# Nanobody variants against a Streptomyces peptidoglycan binding-like domain

The target was a peptidoglycan binding-like domain-containing protein from Streptomyces.

Target sequence: MNIRKPLARLGFVTASVTLAVTAWAAPAQAHPWASWIGYGQPNDSHGVVCFQDLFNDLWWKTGYHPIAEDRIFGPDTDGAIRAFQQWKGLRPDGIVGPATGTALLDETRDNWQGCDYYIPSY

Starting nanobody, numbered sequentially rather than by an antibody scheme: QWQLVESGGGLVQAGGSLRLSCTASGFTSIILVMGWYRQTAGNEREWVAFIALNGRTYYADSVKGRFTISRDNAKNTVYLQMNSLKPEDTAVYYCAAYGDNDDSRRHWGQGTPVTVSS

Predicted complex (target, then binder):
Amino acid sequence: MNIRKPLARLGFVTASVTLAVTAWAAPAQAHPWASWIGYGQPNDSHGVVCFQDLFNDLWWKTGYHPIAEDRIFGPDTDGAIRAFQQWKGLRPDGIVGPATGTALLDETRDNWQGCDYYIPSY
Amino acid sequence: QWQLVESGGGLVQAGGSLRLSCTASGFTSIILVMGWYRQTAGNEREWVAFIALNGRTYYADSVKGRFTISRDNAKNTVYLQMNSLKPEDTAVYYCAAYGDNDDSRRHWGQGTPVTVSS
């Protein structure tokens, strides 16, 4: 089940375990390896619907219109990506890679519903 | 808490008309945008029509010319006049609204079913 809330920052003093420490990290929510979205990109259907759903939370800020949440990348989703990119001051190339994905997740922080797993981000 | 209450759904013959309404209460900010999604069984929701506080309207291509959205800002109510209905308009229609605060989510109604018989 996807969860659209930001994960709480896990503190990171855990106790006392002797760690052979690589990264303690609380699992980063970053997924730079998630499927990219756009013309010529892998367009995994979970990533596409996650973009469509998150964009539909903020479409009116971009000057575009809402789009279908149909898991299918096409001209309307391309237009939405470009409109979002222009609104955020990013290069409007229609490609959701980590830069666009991070900006999208930042704008929708309390509403991800697990989409942070499927959207590329730093 | 935001509450959106829809009404006006029902059964109608193809070619007929219905008028949906949705009234918002409990909102914590100005309601900037109100409108409608619809969902058929086994499919994702799709947008239908939206109207902004300033009166600008947005229509999905599948409903342009047949549906008209309007709002009464004093009553915080949005209306969807659906004319020339087709069987493919059969769906549960959900009201949605957007505020101007930090809430990053669409606010939803409970849904009102519309069935268009052939």
């Amino acid at each position: 089940m996807n969860i659209r809330k930001p994960l709480a920052r896990l503190g990171f003093v855990t106790a006392s375990v002797t760690l052979a420490v690589t990264a303690w990290a609380a699992p980063a929510q970053a997924h730079p390896w998630a499927s990219w979205i756009g013309y010529g990109q892998p367009n995994d259907s979970h990533g596409v619907v996650c973009f469509q759903d998150l964009f539909n939370d903020l479409w009116w800020k971009t000057g575009y219109h809402p789009i279908a949440e149909d898991r299918i990348f096409g001209p309307d989703t391309d237009g939405a990506i470009r409109a979002f990119q222009q609104w955020k001051g990013l290069r409007p190339d229609g490609i959701v890679g980590p830069a666009t994905g991070t900006a999208l997740l930042d704008e929708t922080r309390d509403n991800w519903q697990g989409c942070d797993y499927y959207i590329p981000s730093y | 808490q935001w509450q959106l209450v829809e009404s006006g759904g029902g059964l109608v013959q193809a070619g007929g008309s219905l008028r949906l309404s949705c009234t918002a209460s409990g909102f914590t900010s100005i309601i900037l945008v109100m409108g409608w999604y619809r969902q058929t069984a086994g499919n994702e929701r799709e947008w239908v029509a939206f109207i902004a506080l300033n009166g600008r309207t947005y229509y999905a291509d599948s409903v342009k010319g047949r549906f008209t959205i309007s709002r009464d800002n004093a009553k915080n109510t949005v209306y969807l006049q659906m004319n020339s209905l087709k069987p493919e308009d059969t769906a549960v229609y959900y009201c949605a609204a957007y505020g101007d605060n930090d809430d990053s989510r669409r606010h939803w109604g409970q849904g009102t079913p519309v069935t268009v018989s052939s």

All structures and binding changes here came from computational modelling, not from measurement.

## Candidate 1: F50G

F50G, in CDR2, was predicted to bind far worse than the starting design. The phenylalanine had rested against target W59 and P66, and with glycine the nanobody could not be placed reliably. Removing the ring probably left a gap between those two nonpolar residues.

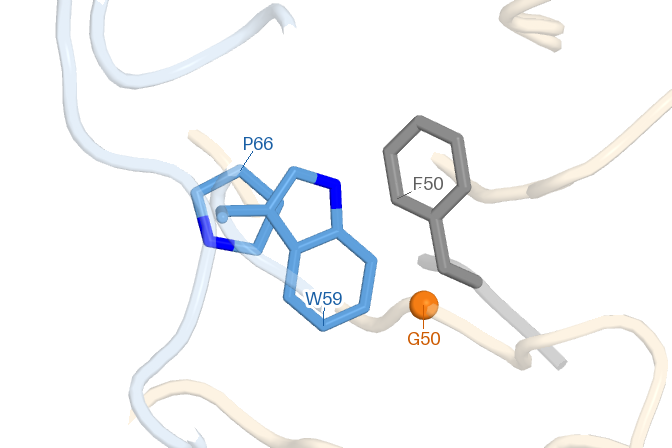
F50G near target W59 and P66, with the old side chain in gray, the new residue in orange and the target's residues in blue. Each close-up shows one of several predicted models, with close polar atoms joined by dashes; the text follows the consensus of the predictions, so the two can differ.

## Candidate 2: Y98R

The CDR3 replacement Y98R was expected to hurt binding severely. The tyrosine had lain against target D57, W59 and W60, with hydrogen bonds to W59 and the N56 backbone. Arginine gave no trustworthy binding arrangement. Despite the nearby acid, a flexible cation was apparently a poor substitute for a ring that combined packing with hydrogen bonding.

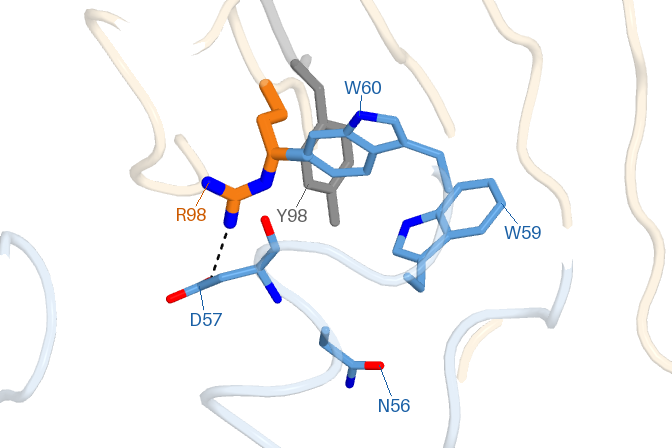
Y98R with target N56, D57, W59 and W60.

## Candidate 3: R106H

R106H, also in CDR3, was predicted to be deleterious. The arginine had formed salt bridges with target D53, D57 and E69, hydrogen-bonded to the D53 backbone and packed against N56 and D57. Histidine is shorter and mostly uncharged at neutral pH, so it probably could not serve this acidic cluster. The variant's placement was uncertain, and the starting design remained the current lead.

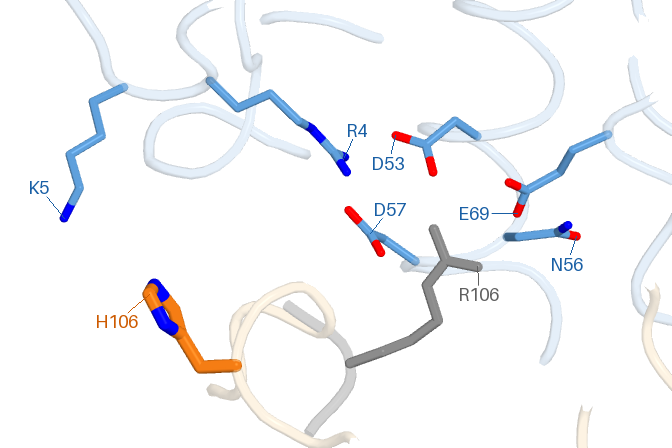
R106H laid onto the earlier design's pose, near target D53, N56, D57 and E69.

## Candidate 4: S104N

S104N, in CDR3, was predicted to bind better. Serine had touched target T108 and used its own backbone to hydrogen-bond to target N111. Asparagine instead sat against target L58 and made hydrogen bonds to K61 and the E107 backbone. Its longer side chain ends in an amide that can both donate and accept, which plausibly suited these partners. This variant became the current lead.

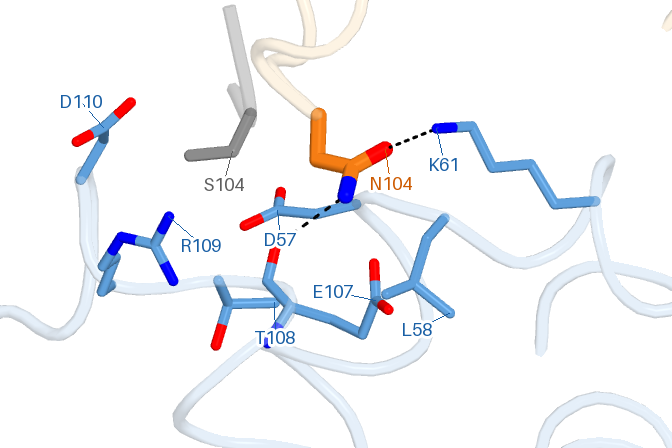
S104N among target residues including L58, K61, E107 and T108.

## Candidate 5: Y58V

In CDR2, Y58V was predicted to be neutral and was not kept. Both tyrosine and valine packed against target W59, suggesting that a smaller hydrophobic side chain was enough for this contact.

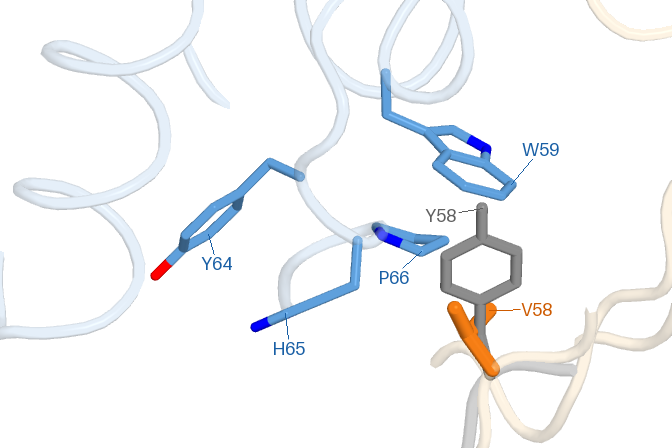
Y58V beside target W59, Y64, H65 and P66.

## Candidate 6: Y98R

Y98R, now on the S104N background, was predicted to be strongly deleterious. It removed the tyrosine that had engaged target N56, D57, W59 and W60, and again no dependable complex emerged. The hydrogen bonds of binder N104 evidently could not compensate.

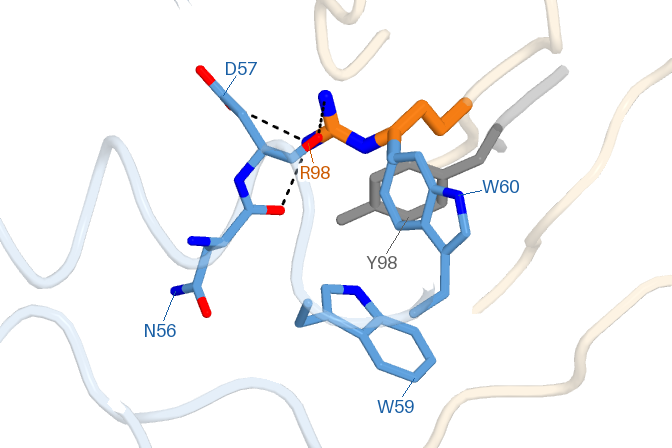
Y98R shown against target N56, D57, W59 and W60.

## Candidate 7: N104Y

With N104Y, the nanobody was predicted to bind far worse than the current lead. Asparagine had fitted among target L58, K61 and E107, whereas the tyrosine variant could not be positioned with confidence. The ring may have been too bulky to reproduce the amide's hydrogen-bond geometry.

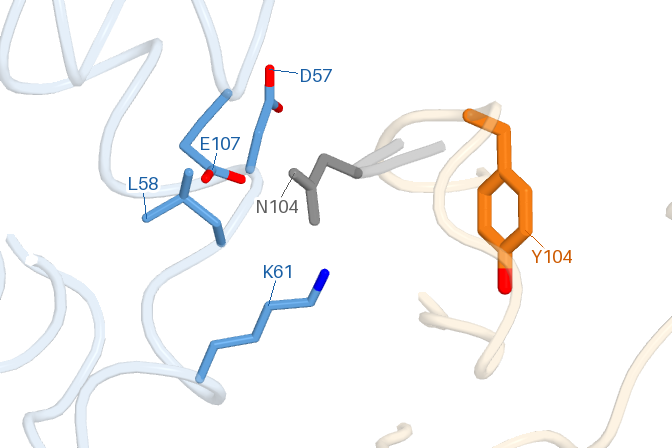
N104Y laid onto the earlier design's pose, with target D57, L58, K61 and E107.

## Candidate 8: N104M

N104M was expected to hurt. The packing against target L58 and the hydrogen bonds to K61 and the E107 backbone disappeared, leaving methionine only grazing target N111. Its flexible, largely nonpolar side chain cannot donate a hydrogen bond, which pointed to the amide's chemistry mattering as well as its size.

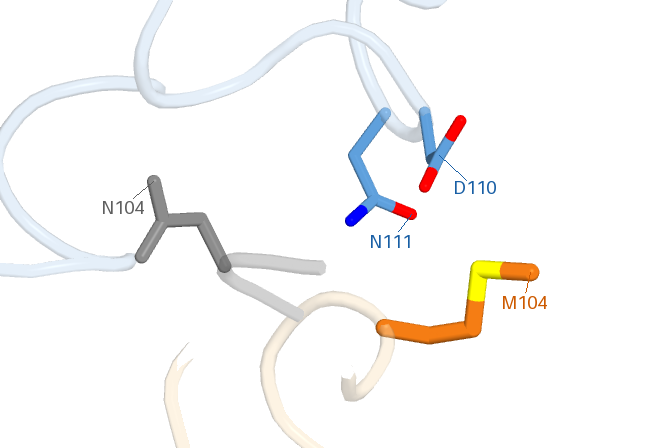
N104M near target D110 and N111, with the old binder laid onto the new pose.

## Candidate 9: R106D

The charge reversal R106D was predicted to bind worse. Arginine's salt bridges to target D53, D57 and E69 were gone, and aspartate made no consistent contact, probably because those acids repelled it. The nanobody also shifted. Binder L32 and V33 left target W60 and binder E44 left target E69, while binder Y58 gained packing against target H65 and a hydrogen bond to the G63 backbone.

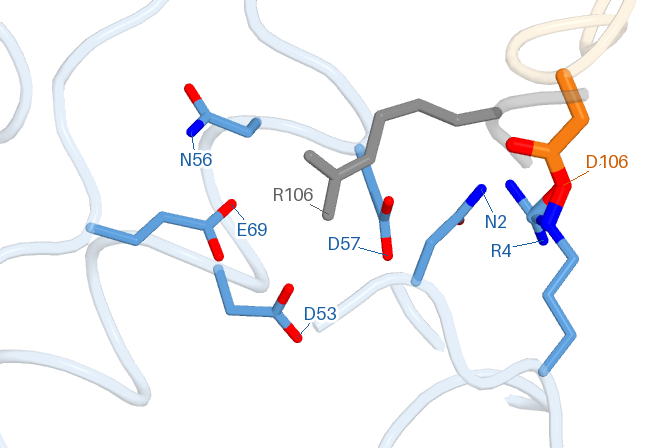
R106D with target residues including D53, N56, D57 and E69.

## Candidate 10: G99L

G99L, in CDR3, was predicted to be beneficial. Like the glycine before it, leucine only brushed target W60, and binder W47 lost its contact with target H65, so the contacts did not explain the gain. One possibility was that replacing glycine restrained the loop next to binder Y98. The current lead now carried G99L/S104N.

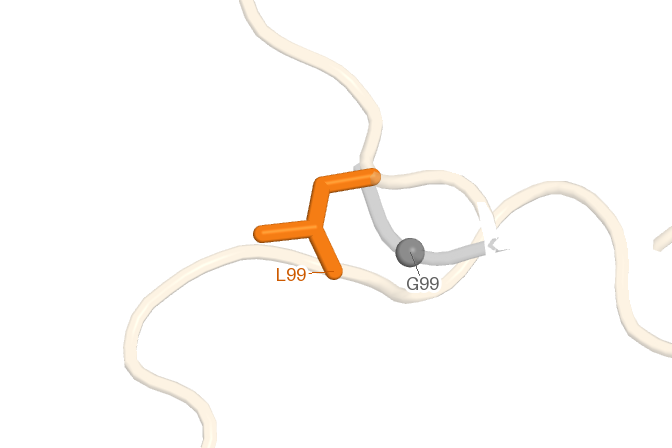
G99L, with no target residue close enough to be drawn.

## Candidate 11: D100S

D100S, in CDR3, was expected to make little difference. Aspartate had skimmed target W60, and serine had no lasting contact. Binder W47 regained target H65 and binder R105 formed a hydrogen bond to target N111, but target K61 lost its hydrogen bond to the binder N101 backbone and its packing with binder N104. These changes may have cancelled out, and the current lead kept D100.

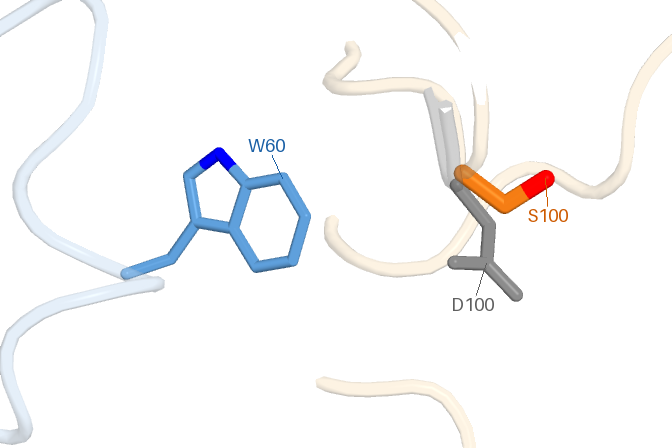
D100S next to target W60.

## Candidate 12: L32A

The CDR1 replacement L32A was expected to help. Alanine still packed against target W60, as leucine had. Binder D100 now also settled against W60 and binder Y58 reached target H65, although binder N104 lost its packing with target K61. The smaller side chain may have let neighbouring loops fit more closely around the tryptophan. L32A/G99L/S104N became the current lead.

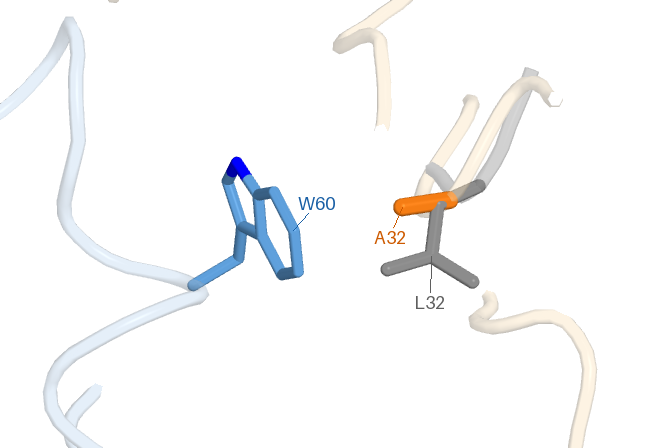
L32A alongside target W60.

## Candidate 13: R105Q

R105Q, in CDR3, was predicted to bind about as well as the current lead and was not carried forward. Arginine had leaned on target N111, while glutamine made only glancing contact with target D57 and N111. The backbone of binder N104 gained a hydrogen bond to target N111. Unlike its neighbour R106, binder R105 had formed no salt bridge, which could explain why its charge was dispensable.

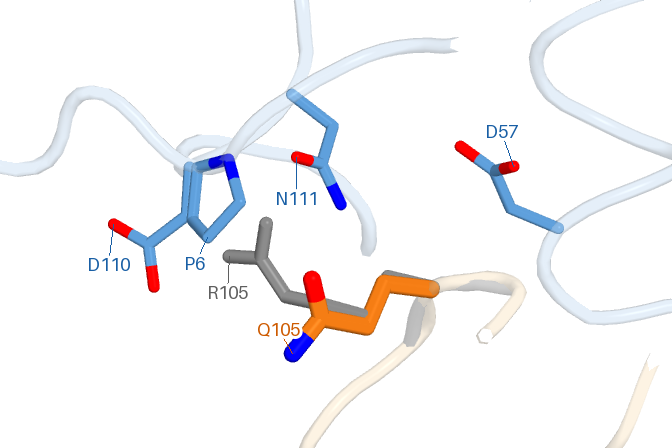
R105Q with target P6, D57, D110 and N111.

## Candidate 14: R106H

On the L32A/G99L/S104N background, R106H was predicted to bind far worse. A hydrogen bond to target D57 was all that replaced arginine's salt bridges to D53, D57 and E69, its bond to the D53 backbone and its packing against N56. Binder R105 also lost contact with target N111. The arginine at 106 had been close to the positively charged target R4, but any relief from that repulsion seemed outweighed by the lost attraction.

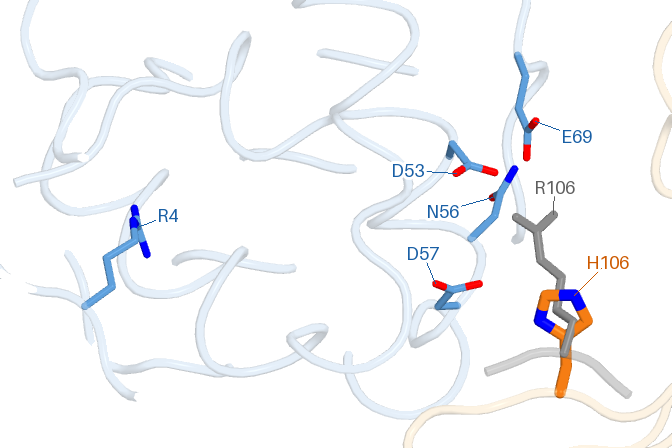
R106H amid target R4, D53, N56, D57 and E69.

## Candidate 15: N101D

N101D, in CDR3, was predicted to be neutral. Both residues hydrogen-bonded to target K61 through their own backbone, so the side chain probably mattered little. The added negative charge produced no salt bridge with that lysine, and the binder retained N101.

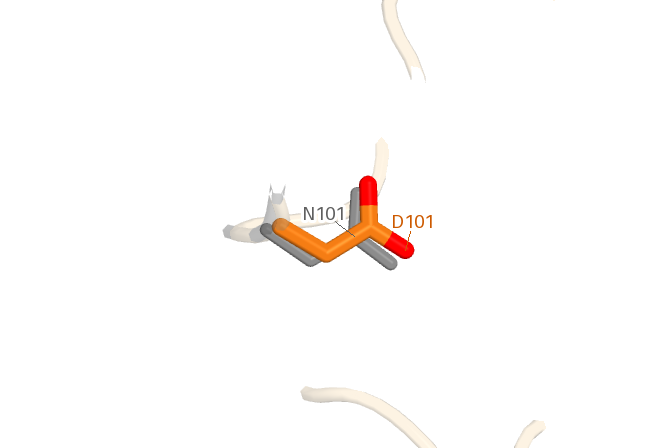
N101D, with no target residue near enough to appear.

## Candidate 16: Y58F

Y58F was expected neither to help nor to hurt. Phenylalanine preserved the tyrosine's packing against target W59 and H65, implying that the hydroxyl added little. Together with the earlier valine, this suggested a tolerant position. The current lead was unchanged.

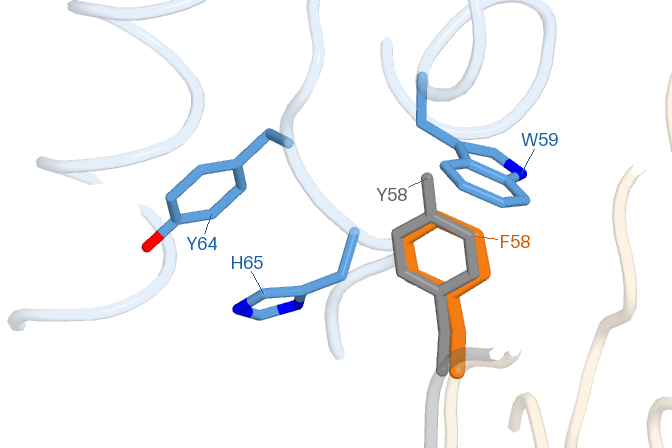
Y58F beside target W59, Y64 and H65.

## Candidate 17: N104Y

N104Y, this time with L32A/G99L present, was predicted to be deleterious. Tyrosine packed against target K61 and E107 and kept a hydrogen bond to E107, but lacked asparagine's contact with L58 and its bonds to K61 and the E107 backbone. Binder D100 also left target W60, and the binder N101 backbone lost its bond to target K61. Accommodating the ring seemed to disturb the surrounding loop.

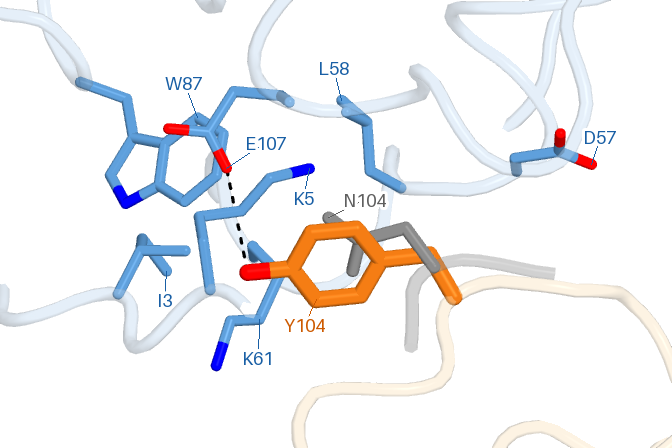
N104Y among target residues including D57, L58, K61 and E107.

## Candidate 18: Y98I

Y98I was predicted to bind worse. Isoleucine kept the packing against target D57 and W60, but lost both the packing and the hydrogen bond with W59, along with the bond to the N56 backbone. A new hydrogen bond from the binder R106 backbone to target D57 apparently did not offset this. Hydrophobic bulk alone seemed to do only part of the tyrosine's job.

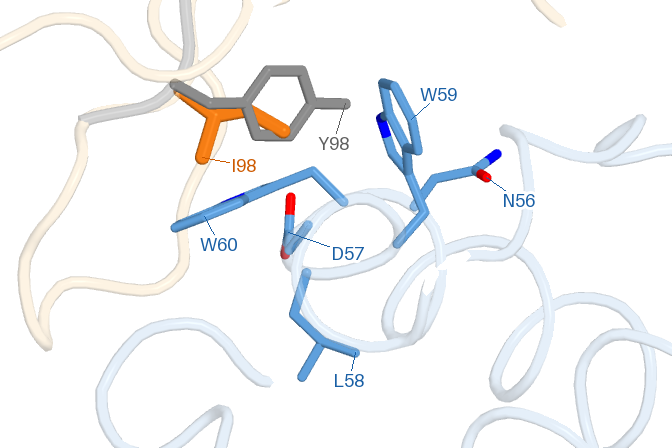
Y98I with target N56, D57, L58, W59 and W60.

## The final design and what the target wants

The best design overall was L32A/G99L/S104N, from candidate 12. It was predicted to bind far better than the starting nanobody, and its interface was modelled with confidence.

Final sequence: QWQLVESGGGLVQAGGSLRLSCTASGFTSIIAVMGWYRQTAGNEREWVAFIALNGRTYYADSVKGRFTISRDNAKNTVYLQMNSLKPEDTAVYYCAAYLDNDDNRRHWGQGTPVTVSS

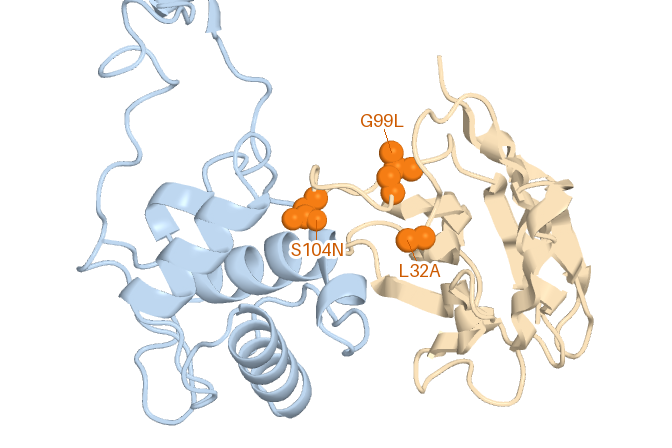
The whole final complex, with the target in pale blue, the binder in pale orange and the side chains that differ from the start as orange spheres.

The predictions favored a binder that covered target W59, W60 and P66 with aromatic and nonpolar groups. Binder position 98 did best with tyrosine, which supplied both packing and hydrogen bonds, and position 50 favored its phenylalanine ring. Binder V33 and W47 added to this surface, though neither was varied. Near target W60, the binder fared better with alanine than leucine at 32, and with leucine than glycine at 99, the latter for no reason evident in the contacts.

On the polar side, the predictions favored arginine at binder 106, facing target D53, D57 and E69, and the compact amide of asparagine at binder 104, among target L58, K61 and E107. Binder positions 58, 100, 101 and 105 tolerated the few replacements tried. The choices to avoid, all expected to hurt binding, were glycine at 50, arginine or isoleucine at 98, tyrosine or methionine at 104, and histidine or aspartate at 106.